Substitutions in a nanobody against a bacterial N-acetyltransferase domain-containing protein

The nanobody covered a surface of this bacterial N-acetyltransferase domain-containing protein made mostly of loops and strands, where aspartates and glutamates lay among arginines, aromatic rings and small nonpolar side chains.

Target sequence: MSEHSVRHARWTRLTTDELYGIVRLRNRVFALEQRVTADDFDGRDREPDTEHWWFGADDDPVGYLRLVRPAPDEDHPAASEPPAWVIGRVATHPDHRGQGIAGRLVAGVLETHGHEPFVLHAQEYVAGLYERHGFVRFGAPYDEAGIRHVGMHRP

Starting nanobody: QVQLQESGGGLVQAGGSLRLSCAASGSIFSLNTMGWYRQAPGKQRELLASIDSSGRTDYADSVKDRFTISRDNAKNTVYLQINSLKPEDTAVYYCNSHRVPFFEYYKSYWGQGTQVTVSS

Folding the sequences together gives this model.
Amino acid sequence: MSEHSVRHARWTRLTTDELYGIVRLRNRVFALEQRVTADDFDGRDREPDTEHWWFGADDDPVGYLRLVRPAPDEDHPAASEPPAWVIGRVATHPDHRGQGIAGRLVAGVLETHGHEPFVLHAQEYVAGLYERHGFVRFGAPYDEAGIRHVGMHRP
Amino acid sequence: QVQLQESGGGLVQAGGSLRLSCAASGSIFSLNTMGWYRQAPGKQRELLASIDSSGRTDYADSVKDRFTISRDNAKNTVYLQINSLKPEDTAVYYCNSHRVPFFEYYKSYWGQGTQVTVSS
Repeated sequence: MSEHSVRHARWTRLTTDELYGIVRLRNRVFALEQRVTADDFDGRDREPDTEHWWFGADDDPVGYLRLVRPAPDEDHPAASEPPAWVIGRVATHPDHRGQGIAGRLVAGVLETHGHEPFVLHAQEYVAGLYERHGFVRFGAPYDEAGIRHVGMHRP
Repeated sequence: QVQLQESGGGLVQAGGSLRLSCAASGSIFSLNTMGWYRQAPGKQRELLASIDSSGRTDYADSVKDRFTISRDNAKNTVYLQINSLKPEDTAVYYCNSHRVPFFEYYKSYWGQGTQVTVSS
């Protein structure tokens, strides 16, 4: 078992091996396991401010999340201030769940950016993870792909 | 373009009731979660009640014994029955529609609001 830390990079600093590892993990979790038919690769991975965060080997990560700036027409009702970052694409390799990897990724993000406000949309059953990191729920819960979701923000 | 239109507000005595309605265009109704919010002067907008596309409802603790949300999918209309009104319920009431397709970001639509004023 290799010793790992949380790593991150913007598009222009990713190596091809790091990018491939990220794509493999996202495809495995969202397309193959969860059978999500929406287009995962939305063009935002290459935006100048987008950050890719991963845990595990650089070419074989077992945890991932993406930070993007809010889209221009994105709405955040009930948030007390506009967010600086949106957390999305949170993925943990199926064989490595239950090891706190998503929590370590979130902690790393907050160590770097915790002075800025965040928003995310979580599956409702994992909202507790984000609540332990200072996120609070906002807006109406909603169903997507048969799973309840809730918006969460951290001021 | 008005995609959500609230109606049913007005002046009512404390203890009274109103039924708020929100007519929506079909493209932002059938798959969307519909919600009611209110905002009093100087306060933040507050979520009161929501009803998702499957008919599941959620309520703020402050109103769950007095307010009832419902939807009529044939009319693309969401309702909020607001009972046992108190002066503290005085606010502009807003209808909201939202859907977050998988991998997309939060988009929502708001009506212009309807005033509810509760006299003592």

All structures and changes in binding were computed, and none was checked by experiment. Residues were numbered sequentially along each chain, without an antibody numbering scheme. Each step made substitutions in the best nanobody so far, called the parent, and was compared with it.

Step 1 made H98→F/F102→R/F103→S/Y106→R in CDR3. H98 had touched target A140 and Y142, F102 target V36 and E144, F103 a patch including target F30 and D40, and Y106 target D75 and H121. The predicted effect was positive, and this became the parent. S103 hydrogen-bonded to target Y142 and E144, R106 formed a salt bridge with target D75, and F98 kept the histidine's packing. Hydrogen-bond donors and positive charge may have suited this acidic surface, though no substitution could be credited alone.

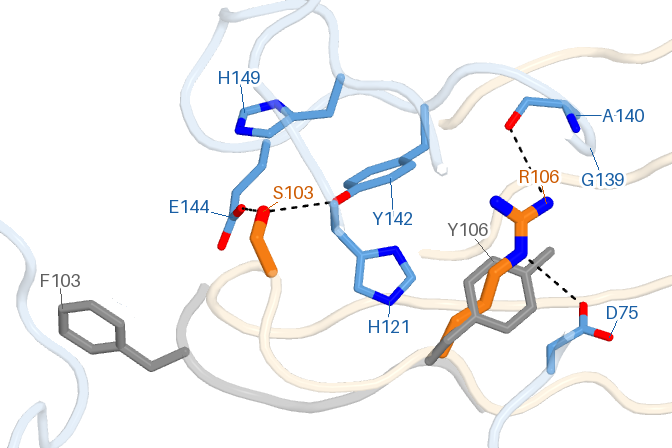
Y106→R/F103→S, with old side chains gray, new ones orange, and target residues including D75, Y142 and E144 blue. Only one of the repeated predictions is pictured each time, with dashes for its possible hydrogen bonds; the text goes by what most predictions agree on, which may be fewer bonds.

Step 2 tried F98→M/S103→L. F98 had rested on target A140 and Y142, and S103 had bonded to target Y142 and E144. The calculation strongly disfavored the pair. No reliable binding geometry emerged, so the cost of losing the ring or the hydroxyl was conjecture.

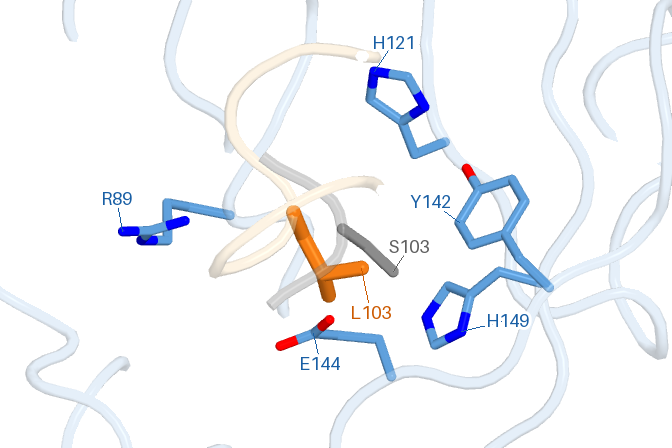
S103→L beside target Y142, E144 and H149.

Step 3 introduced R56→Y/P101→K. In CDR2, R56 had lain against target R148, while P101 in CDR3 had grazed target E144. The modelled interaction got stronger, and both were kept. Y56 hydrogen-bonded to target R148, K101 found no lasting partner, and binder E104 gained a salt bridge with target R66. Relief of repulsion between the two arginines plausibly contributed.

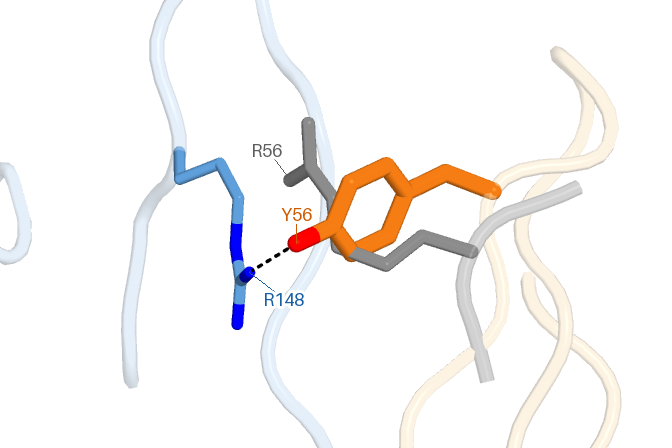
R56→Y beside target R148.

Step 4 made T33→N/R106→W. T33 in CDR1 had brushed target A140 to Y142, and R106 had paired with target D75. The predicted effect was negative. W106 reached target H76 and P77, but its position's salt bridge was gone, as was that between binder K107 and target D73. Broader packing apparently did not replace charge pairing on this acidic loop.

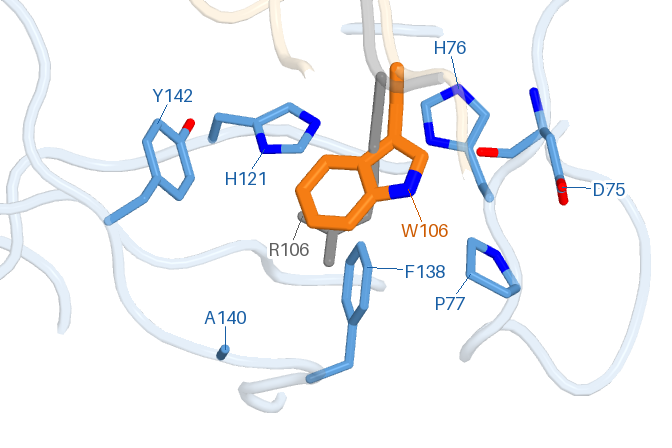
R106→W among target D75, H76, P77 and F138.

Step 5 tested S103→K/Y105→D. S103 had hydrogen-bonded to target E144 and H149; Y105 had lain along target A71, D73 and E74, bonding to the aspartate. The change was predicted to be highly deleterious. The nanobody could not be placed with confidence, and losing the tyrosine's fit or crowding the serine's site were both possible causes.

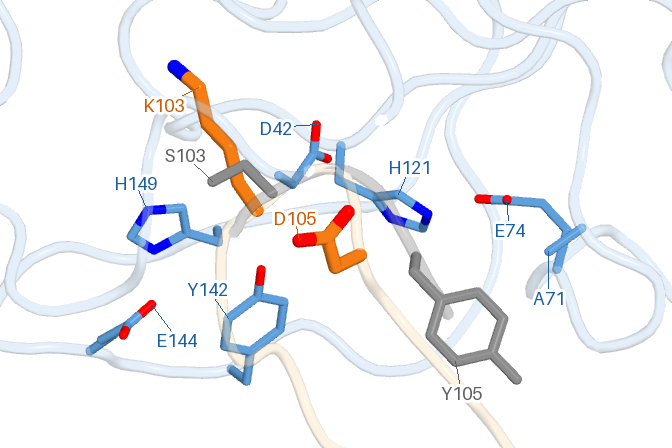
S103→K/Y105→D with target A71, E74, E144 and H149.

In step 6, F98→V/Y105→K replaced the rings lying against target Y142 and the target D73 loop, respectively. The modelled interaction got much weaker, with no dependable structure. A positive charge near the acidic loop evidently could not make up for the two rings.

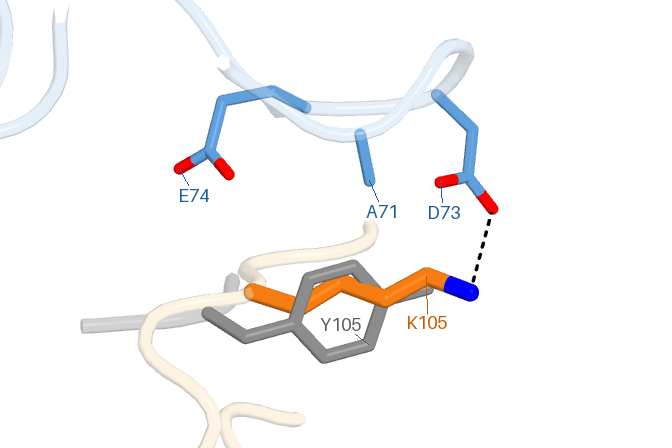
Y105→K near target A71, D73 and E74.

Step 7 made Y105→E/K107→R. Both old residues had held target D73, by a hydrogen bond and a salt bridge respectively. The predicted effect was strongly negative, and the contacts were unresolved. Since arginine preserved the lysine's charge, suspicion fell on the lost tyrosine, without proof.

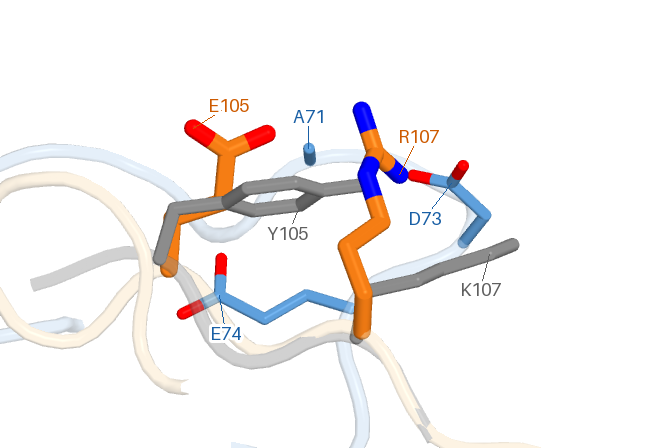
Y105→E/K107→R laid onto the parent's pose, with target A71, D73 and E74.

Step 8 tried R102→E/Y105→S. R102 had formed a salt bridge with target D40 and touched target V36, A38 and R89; Y105 had covered the target D73 loop. The pair was heavily disfavored by the calculation. No trustworthy arrangement was found, though reversing the charge beside an aspartate could have compounded the loss of the ring.

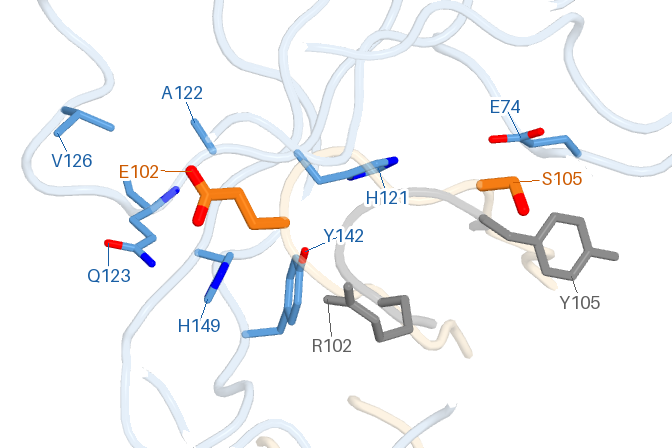
R102→E/Y105→S laid onto the parent's pose, with target E74, H121 and Y142.

Step 9 introduced D52→V/F98→Y. D52 in CDR2 had skimmed target Y142 and D143, and F98 had sat on target A140 and Y142. Predicted binding fell sharply, and the geometry was uncertain. The added hydroxyl may have fitted poorly, but the valine could equally have mattered.

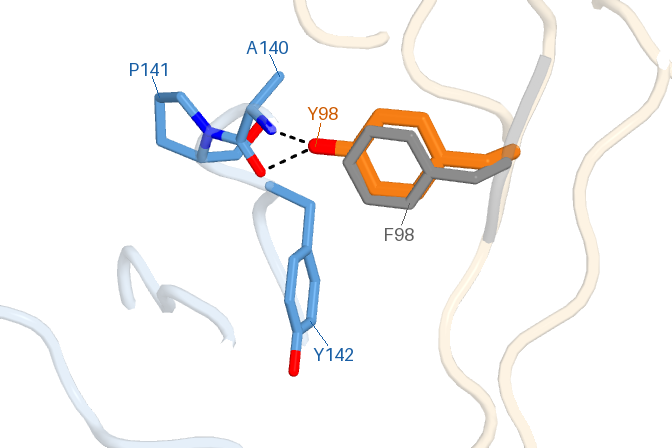
F98→Y beside target A140, P141 and Y142.

Step 10 made S50→L/Y105→R. S50 in CDR2 had lightly touched target A140 and P141, and Y105 had lined the target D73 loop. The predicted effect was large and negative. Without a credible complex, the cause could have been leucine's bulk, the missing tyrosine or both.

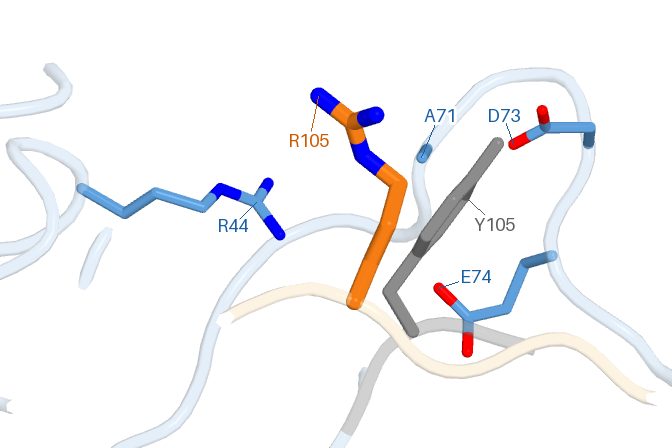
Y105→R with target R44, A71, D73 and E74.

Step 11 tested I28→D/S108→D. I28 in CDR1 had made no persistent contact, while S108 in CDR3 had hydrogen-bonded to target D75. The calculation favored the pair, which was carried forward. D28 stayed off the interface, and D108 bonded through its backbone to target D75 despite their like charges. Binder K107 moved its salt bridge to target D75 and bonded to the backbone of target D73. That rearrangement may have helped, as the aspartates' own contacts did not explain the gain.

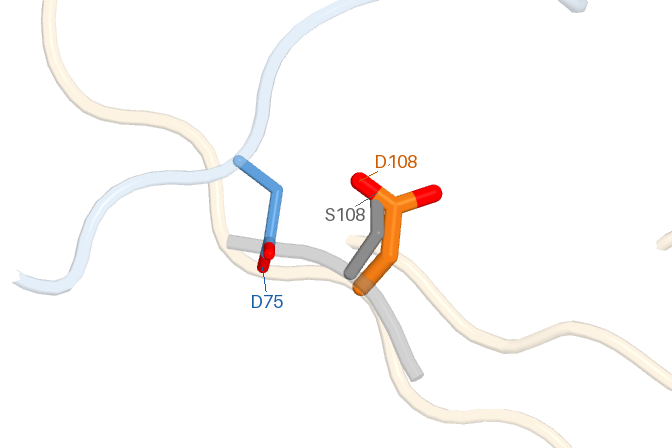
S108→D beside target D75.

Step 12 made V100→I/R102→K/E104→D/Y105→W. V100 had touched target H121 and Y142, R102 had paired with target D40, E104 with target R66 and R89, and Y105 had bonded to target D73. The set was predicted to be severely deleterious and gave no settled structure. Each substitution kept its chemical class, suggesting that length and shape mattered too.

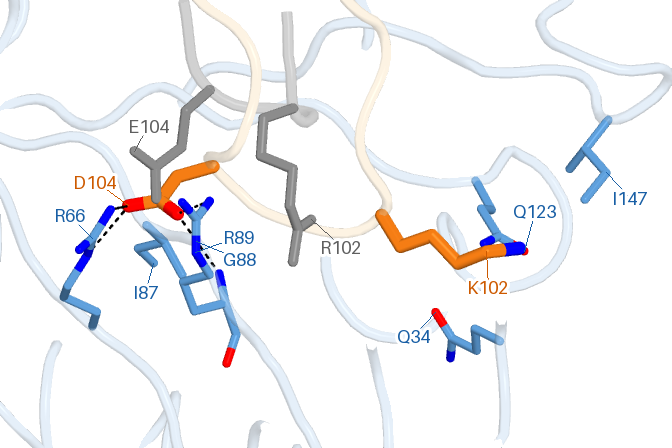
E104→D/R102→K with target R66, G88 and R89.

Step 13 tried S50→M/K107→R. S50 had sat at the edge of target A140 and P141, and K107 had linked target D73 and D75. The modelled interaction became far weaker. M50 met target A140 and R107 paired with target D73, while binder L47 lost target A140 and binder D58 lost its salt bridge to target R148. The larger methionine may have displaced these neighbors.

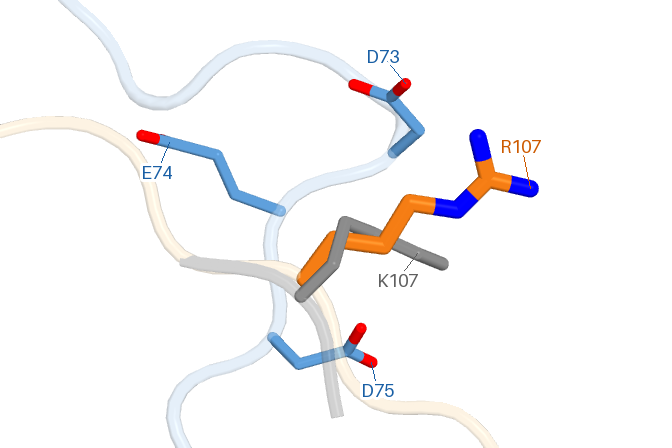
K107→R beside target D73, E74 and D75.

In step 14, Y105→S/D108→W changed residues that had touched target A71, D73 and E74, and target D75, respectively. The calculation strongly disfavored it. S105 made hydrogen bonds to the loop without the ring's packing, and W108 reached target P77 and F138. Binder S103 lost its bonds to target E144 and H149, suggesting that CDR3 had shifted.

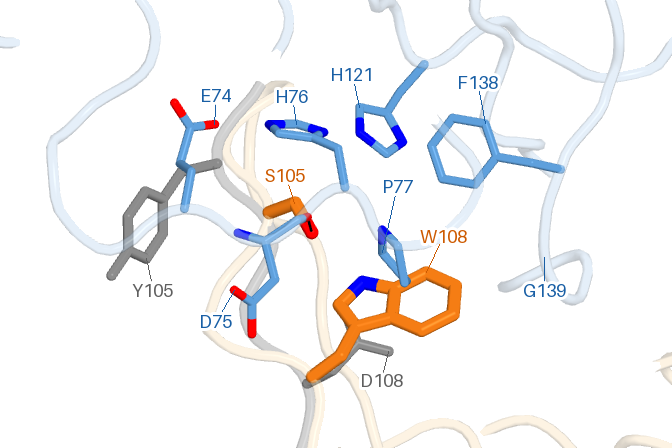
Y105→S/D108→W with target E74, D75, P77 and F138.

Step 15 introduced T33→S/R102→F/S103→G/D108→S. T33 had grazed target Y142, R102 had paired with target D40, S103 had bonded to target E144 and H149, and D108 to target D75. The predicted effect was strongly negative. F102 spread over the patch around target F30 and V36, and G103 kept only a backbone bond to target E144. The added packing seemed a poor trade for a salt bridge and the hydroxyl's bonds.

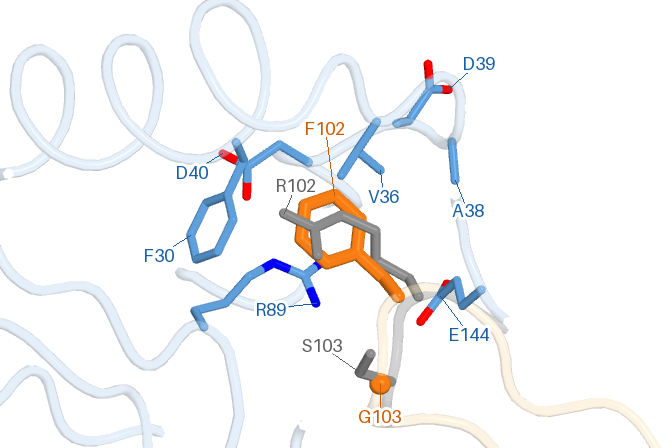
R102→F/S103→G with target F30, V36, D40 and E144.

Step 16 made T33→V/S53→R/F98→Y/R102→N. T33 and S53 had brushed target Y142 and D143, respectively; F98 had rested on target A140 and Y142, and R102 had paired with target D40. The modelled interaction weakened greatly. V33 met target Y142 and R53 paired with target E144, but Y98 made only glancing contact and N102 kept just a backbone bond. Gains outside CDR3 apparently did not offset losses within it.

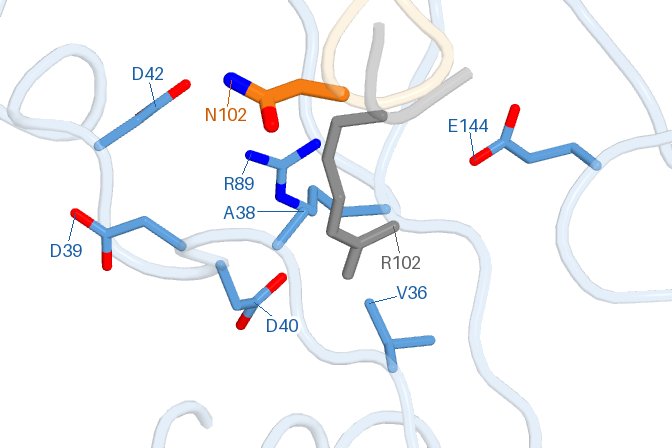
R102→N near target V36, D40 and R89.

Step 17 tested F98→S/S103→L, replacing the ring on target A140 and Y142 and the hydroxyl bonded to target E144 and H149. It was predicted to be deleterious. S98 had no stable contact, and L103 lay against target Y142, E144 and H149 without hydrogen bonds. Either loss could have been responsible.

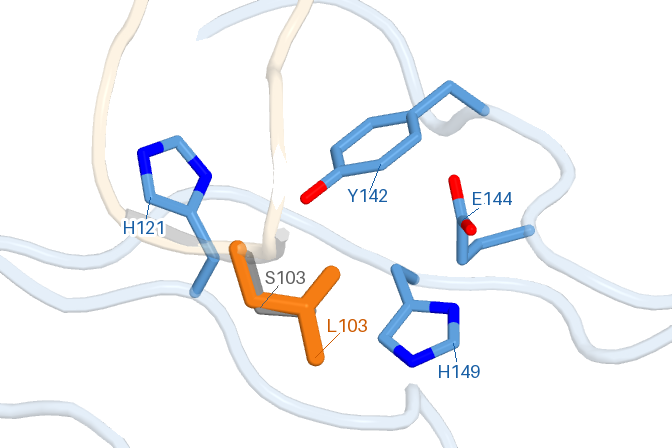
S103→L among target H121, Y142, E144 and H149.

Step 18 tried F98→M/E104→Y. F98 had covered target A140 and Y142, and E104 had bridged target R66 and R89. The calculation disfavored the pair by a wide margin. M98 kept the same partners, whereas Y104 hydrogen-bonded to target D42 in place of the salt bridges, and binder R102 lost target D40. Disrupted charge pairing was the likelier cause.

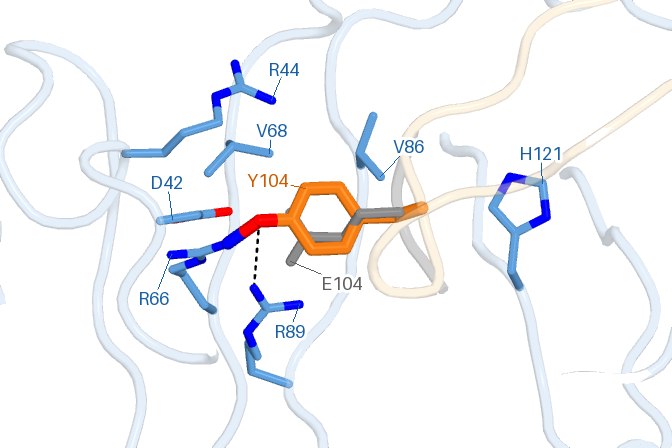
E104→Y with target D42, R44, R66 and R89.

The best design came from step 11 and was predicted to bind far better than the start. It carried I28→D/R56→Y/H98→F/P101→K/F102→R/F103→S/Y106→R/S108→D.

Final nanobody: QVQLQESGGGLVQAGGSLRLSCAASGSDFSLNTMGWYRQAPGKQRELLASIDSSGYTDYADSVKDRFTISRDNAKNTVYLQINSLKPEDTAVYYCNSFRVKRSEYRKDYWGQGTQVTVSS

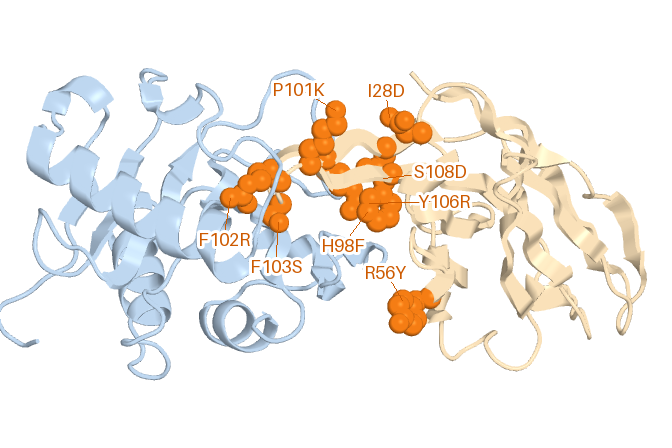
The whole final complex, with the target pale blue, the binder pale orange and side chains that differ from the start as orange spheres.

The predictions favored an interface carried by CDR3, with charges matched locally: binder R102 to target D40, binder E104 to target R66 and R89, and basic residues at binder 106 and 107 along the target D73 to D75 loop. They also favored phenylalanine at binder 98 on target A140 and Y142, beside binder V100, a small hydrogen-bonding serine at 103, and tyrosine at 105. Every variant replacing that tyrosine fared far worse in the calculation, although substitutions always came in groups, so single-position preferences remained inferences. Binder L47 and D58 supported the edge at target G139 to P141 and R148, where a neutral tyrosine at binder 56 appeared preferable to arginine. The predictions argued against bulk at binder 50 or 103, against altering the rings at 98 and 105, and against trading salt bridges for larger aromatic side chains.